Designing an antibody Fv against a Nitrospinaceae catalase

The starting design is an antibody Fv with no settled position on its target, a catalase from Nitrospinaceae, of which this sequence may be one domain. All structures and binding outcomes here come from computation, and none has been measured.

Target: MELSEEEHRILAELRARDAEVRAHEQAHLAAAGPYANGAPTYEYQTGPDGKQYAVGGEVSIDTSPVPGDPQATARKAQAIKRAALAPRDPSAQDRKVAGQAAQLEAQARQEVQAEKAEEKKEAAESQNNSSPAEAGDASTSNSDSPSESGQDAPFAKRVTDSFKPASIASGNLLDIIS

Starting design: VH: QVQLKESGPGLVAPSQSLSITCTVSGFSLTSYNVNWVRQPPGKGLEWLGMIPIDLPPVYNSALKSRLSISKDNSKSQVFLKMNSLHTDDTARYYCARARMDILEYWGQGTTLTVSS VL: DIQMTQSPASLSASVGETVTITCRASGNIGIFLAWYQQKQGKSPQLLVYYASILKDGVPSRFSGSGSGTQYSLKINSLQPEDFGSYYCQHTIRNKTTFGGGTKLEIK

Residues are numbered sequentially along each chain, and the antibody's are marked heavy or light.

What happens if heavy D101A, light F32Q and light R93Q remove two charges and an aromatic ring from CDR-H3, CDR-L1 and CDR-L3? Without a reliable pose, the old residues have no known partners.

Prediction: The design is inferior by the score. It also lacks a reliable pose, so contacts cannot tell us why.

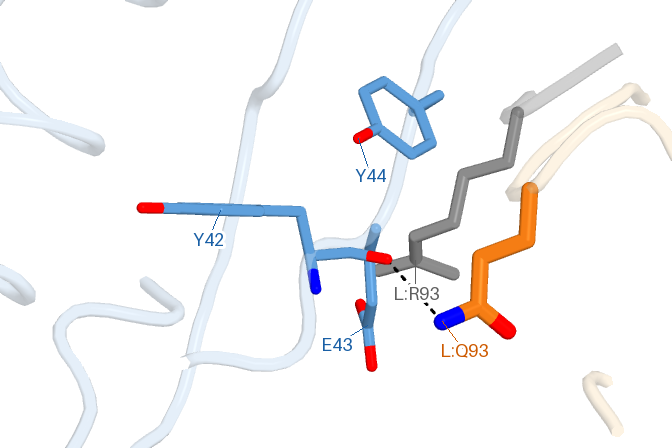
Light R93Q near target Tyr42, Glu43 and Tyr44, with the old binder overlaid on the new pose, the old side chain gray, the new orange and the target residues blue. Dashes in these pictures mark polar contacts in a single prediction; the description keeps to bonds found in a majority of the models.

Suppose we return to the start and change only CDR-L3. How do the branched side chains of light R93I and N94T fare?

Prediction: The pair is expected to reduce affinity, and the antibody's position remains uncertain.

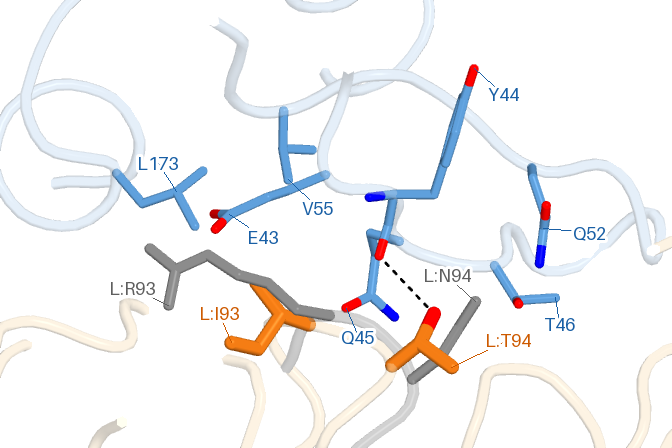
Light R93I and N94T beside target Glu43, Tyr44, Gln45 and Thr46.

What about adding a ring to CDR-H1 with heavy N33Y while taking one from CDR-L1 with light F32L?

Prediction: By the score, this is inferior to the start, with no dependable interface to interpret.

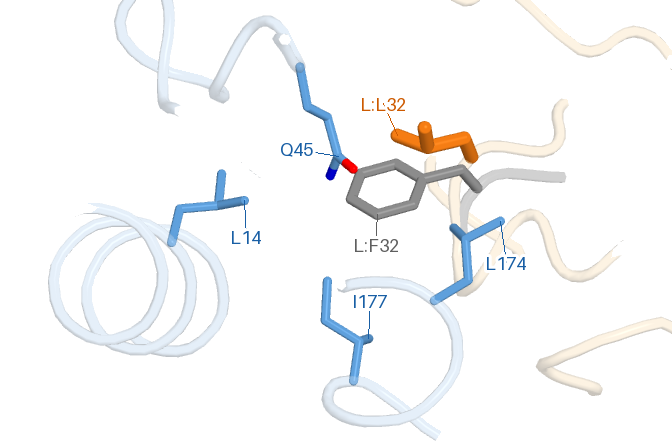
Light F32L with target Leu14, Gln45, Leu174 and Ile177.

How does a more negative light chain behave, with F32D introducing an acid and R93H replacing a strong base?

Prediction: These mutations are expected to reduce affinity. The pose is still unresolved, and the starting design stays.

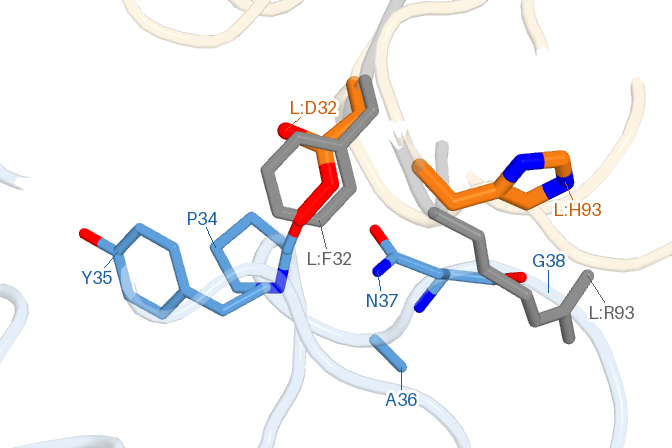
Light R93H and F32D near target Tyr35 and Asn37, with the old binder overlaid on the new pose.

And a more positive one? Light I29K and N94R add charges to CDR-L1 and CDR-L3, while light Y49S shrinks a framework residue.

Prediction: This design is also inferior by the score, and no trustworthy pose offers a reason.

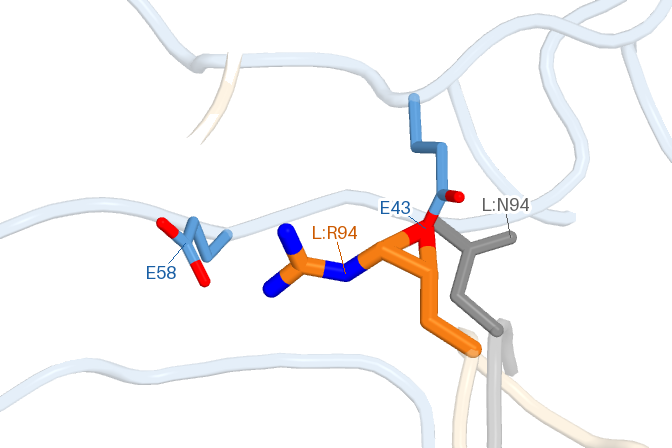
Light N94R near target Glu43 and Glu58, with the old binder overlaid on the new pose.

What if light F32W enlarges the CDR-L1 ring and light I92L reshapes a hydrophobic side chain in CDR-L3?

Prediction: The pair is expected to enhance affinity, and a defined pose appears. Light Trp32 rests against target Gln45 and Phe163 and hydrogen-bonds to target Ser162 and the backbone of target Val159. Light Leu92 meets target Ser162 and Phe163. Tryptophan plausibly helps by combining a broad face with a hydrogen-bond donor, though neither mutation is tested alone. This becomes the best design so far.

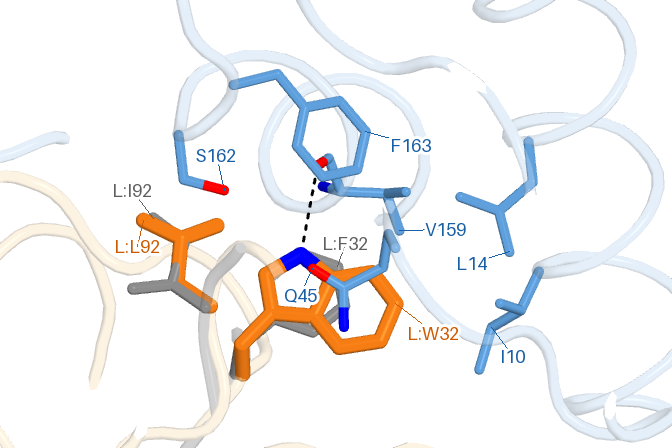
Light F32W and I92L near target Gln45, Val159, Ser162 and Phe163, with the old binder overlaid on the new pose.

From there, what do light G30K, W32H and N94T do? Light Gly30 grazes target Arg158 and Ser162, and light Trp32 makes the contacts just described. Light Asn94 hydrogen-bonds to target Tyr44, Thr46 and Gln52.

Prediction: They are expected to reduce affinity sharply, and the pose becomes uncertain. A smaller ring and a lost amide may weaken two anchors together.

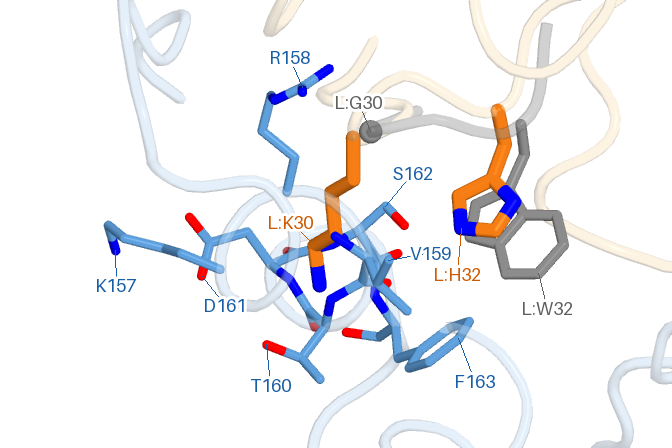
Light W32H and G30K near target Arg158, Ser162 and Phe163, with the variant overlaid on the earlier pose.

What if light G30K comes with light L92Y and R93L instead? Light Leu92 touches target Ser162 and Phe163. Light Arg93 forms a salt bridge with target Glu43, touches target Lys164 and hydrogen-bonds to target Gln45 and Ser162.

Prediction: The result is far inferior by the score and cannot be placed reliably. Crowding at light 92 or the loss of arginine's contacts could contribute.

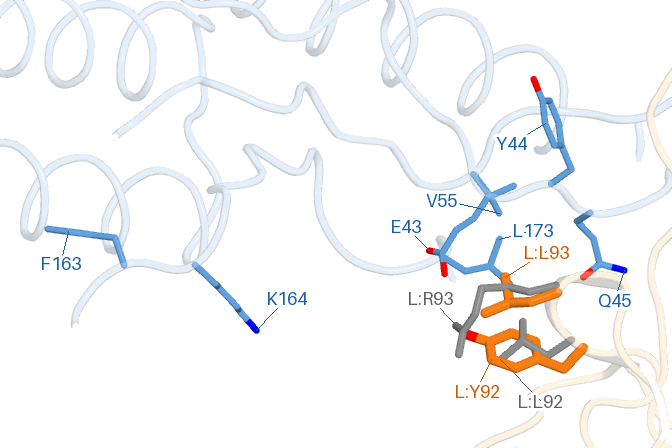
Light R93L and L92Y among target Glu43, Gln45, Phe163 and Lys164.

Can charges stand in for two tyrosines, through heavy Y32D and light Y50K? Heavy Tyr32 in CDR-H1 brushes target Met1, while light Tyr50 in CDR-L2 lies against target Glu7 and Ile10.

Prediction: The exchange is expected to reduce affinity greatly, leaving no clear pose. Lysine might seem suited to target Glu7, but hydrophobic contact with target Ile10 may matter more.

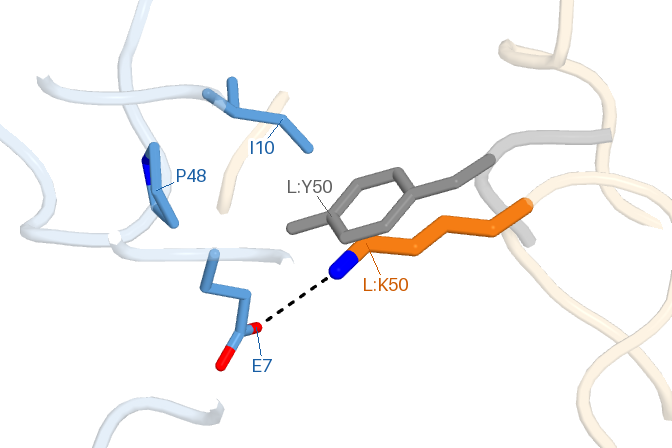
Light Y50K with target Glu7, Ile10 and Pro48.

How about rewriting a stretch of CDR-L3 with light L92Y, R93I and N94T? The old residues reach two target segments, Glu43 to Thr46 and Ser162 to Lys164.

Prediction: The design is inferior by the score. Its placement is doubtful, perhaps because arginine's reach and the amide's hydrogen bonds are given up together.

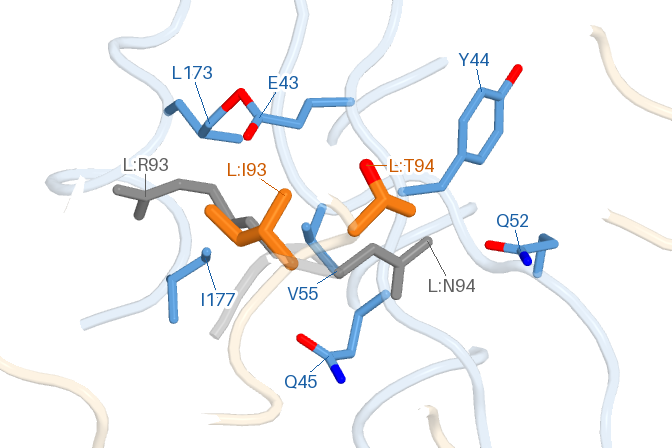
Light R93I and N94T near target Glu43, Tyr44, Gln45 and Gln52.

What follows from the conservative mutations heavy I53L, heavy M100L and light W32Y? Heavy Ile53 in CDR-H2 skims target Gly50, heavy Met100 in CDR-H3 contacts target Ile10, Gly47 and Pro48, and light Trp32 spans target Gln45 and Phe163.

Prediction: Together they are expected to reduce affinity substantially, and no firm pose remains. Methionine's flexibility or tryptophan's exact shape may count for more than chemical class.

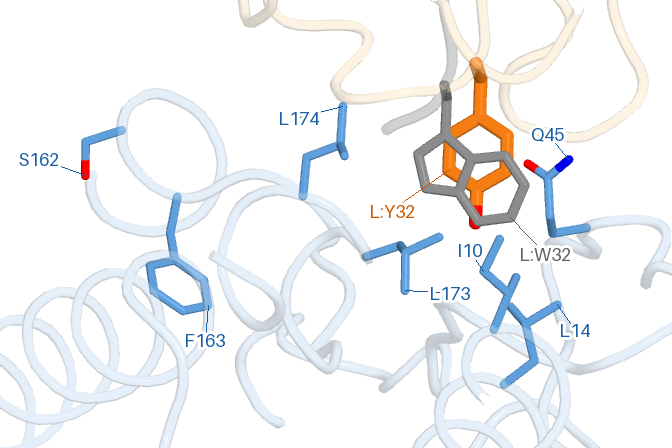
Light W32Y among target Ile10, Gln45, Ser162 and Phe163.

Where do light R93Q and N94Y take us? Light Arg93 pairs with target Glu43, and light Asn94 lies along target Tyr44 and Gln45 while hydrogen-bonding to target Thr46 and Gln52.

Prediction: This design is far inferior by the score, with no convincing position on the target. Glutamine may cover too little surface, and tyrosine may be too bulky for asparagine's polar niche.

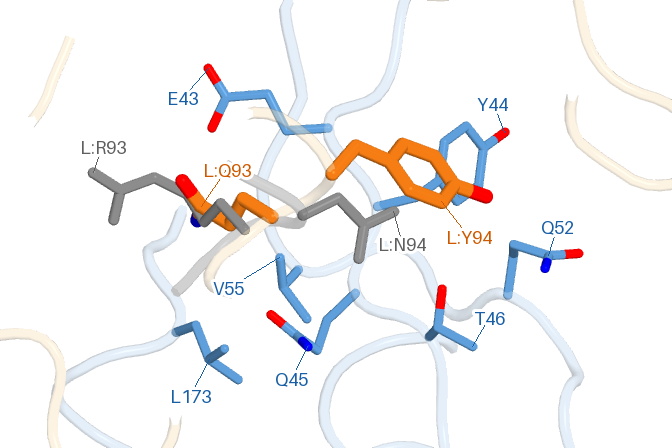
Light R93Q and N94Y beside target Glu43, Tyr44, Thr46 and Gln52.

Suppose heavy R99D reverses a CDR-H3 charge while light I31K and I53K add charges to CDR-L1 and CDR-L2. Heavy Arg99 pairs with target Glu7, light Ile31 nestles among target Ile10, Phe155, Arg158 and Val159, and light Ile53 just reaches target Glu6. Which way does this go?

Prediction: By the score it is far inferior, and its position is unresolved. Likely liabilities are an acid facing target Glu7 and a lysine in a largely hydrophobic patch beside target Arg158.

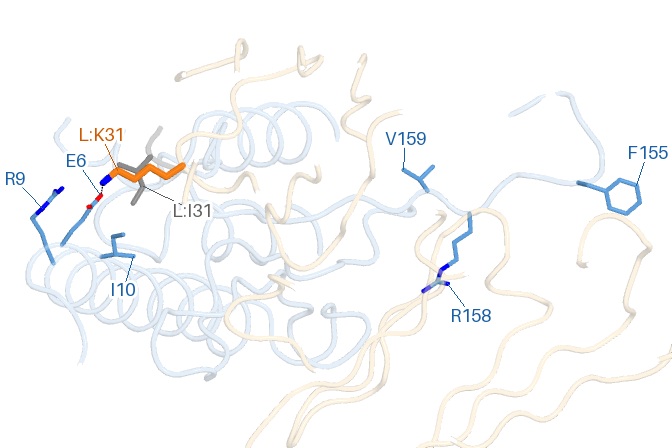
Light I31K among target Ile10, Phe155, Arg158 and Val159.

What comes of replacing two arginines, through heavy R99K and light R93Y? Each holds a salt bridge, heavy Arg99 with target Glu7 and light Arg93 with target Glu43.

Prediction: The mutations are expected to enhance affinity, and both join the best design so far. Heavy Lys99 has no consistent partner here. Light Tyr93 lies against target Glu43, Val55 and Phe163, keeps its backbone hydrogen bond to target Gln45 and bonds to the backbone of target Lys164. Light Asn28 also gains a hydrogen bond to the backbone of target Asp161. The ring's broad packing may outweigh the lost charge pairs, although the two mutations' effects cannot be separated.

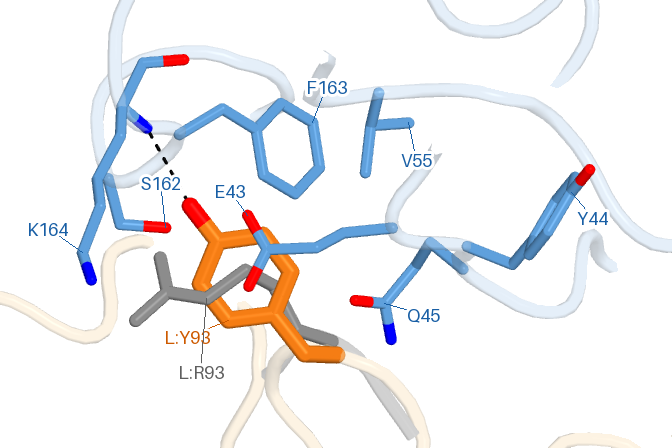
Light R93Y with target Glu43, Gln45, Val55, Phe163 and Lys164.

What if heavy P52F and L55G shift bulk along CDR-H2 while light Y50L trims CDR-L2? Heavy Pro52 grazes target Gln52, heavy Leu55 contacts target Tyr44 and Gln52, and light Tyr50 rests on target Ile10.

Prediction: The design is superior by the score, so all three carry forward. Heavy Phe52 covers target Thr46 and Gln52, heavy Gly55 makes no lasting contact, and light Leu50 still meets target Ile10. Heavy Asn33 and Ile53 close in on target Gly50, while the light chain gives up some contacts with target Glu6, Ile10 and Leu14. Together, the mutations may seat the heavy chain more snugly around target Gly50.

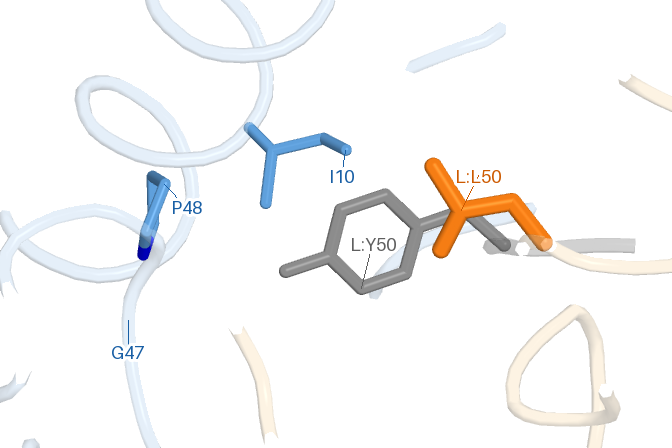
Light Y50L near target Ile10, Gly47 and Pro48.

How do two original residues behave in this setting, restored by heavy K99R and light L50Y? Heavy Lys99 now forms a salt bridge with target Glu7 and lies against it and target Pro48. Light Leu50 touches target Ile10.

Prediction: The reversal is expected to reduce affinity. Heavy Arg99 keeps only the salt bridge, while light Tyr50 touches target Glu7 and Ile10. Heavy Asn33 and Asp101 lose their packing against target Gly50 and Thr46, respectively, which suggests a looser fit for the heavy chain.

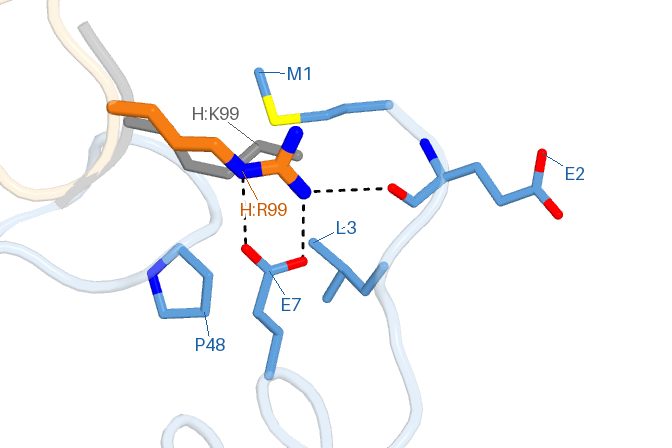
Heavy K99R near target Met1, Leu3, Glu7 and Pro48.

What happens when two rings become valines, with heavy Y32V and light Y93V? Heavy Tyr32 rests on target Met1, and light Tyr93 on target Glu43, Val55 and Phe163.

Prediction: The pair is far inferior by the score. Heavy Val32 has no regular contact with the target, and light Val93 retains only its backbone hydrogen bond to target Gln45. Valine is probably too short to reach the surfaces that the rings cover.

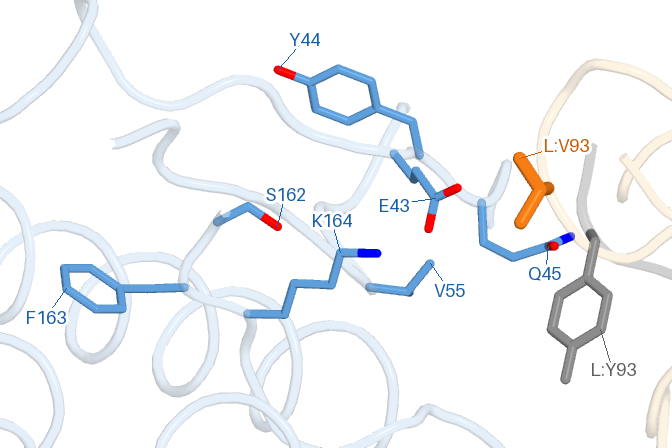
Light Y93V with target Glu43, Gln45, Val55 and Phe163.

The best design overall carries heavy P52F, L55G and R99K with light F32W, Y50L, I92L and R93Y. It is far superior to the start by the score, though its modelled interface is only moderately certain.

Final design: VH: QVQLKESGPGLVAPSQSLSITCTVSGFSLTSYNVNWVRQPPGKGLEWLGMIFIDGPPVYNSALKSRLSISKDNSKSQVFLKMNSLHTDDTARYYCARAKMDILEYWGQGTTLTVSS VL: DIQMTQSPASLSASVGETVTITCRASGNIGIWLAWYQQKQGKSPQLLVYLASILKDGVPSRFSGSGSGTQYSLKINSLQPEDFGSYYCQHTLYNKTTFGGGTKLEIK

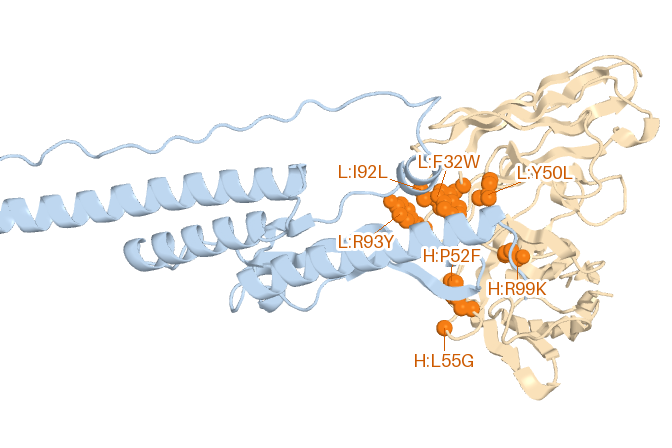
The whole final complex, with the target pale blue, the binder pale orange and the side chains that differ from the start as orange spheres.

What, then, does this target want? The predictions favor a light chain that bridges the target's Glu43 to Thr46 strand and its Ser162 to Lys164 loop, with tryptophan at light 32, leucine at 92, tyrosine at 93 and a small hydrogen-bonding amide at 94. Around that core they favor hydrophobic side chains at light 31 and 50, facing target Val159 and Ile10. On the heavy chain they favor rings at 32 and 52 for target Met1 and Gln52, lysine at 99 for target Glu7, and flexible methionine at 100 between target Ile10 and Pro48.

They disfavor designs that shrink light Trp32 or Tyr93, put tyrosine at light 92 or 94, place lysine at light 30, 31 or 50, or point an acid at target Glu7. Because the mutations come in groups, each single-position preference remains an inference.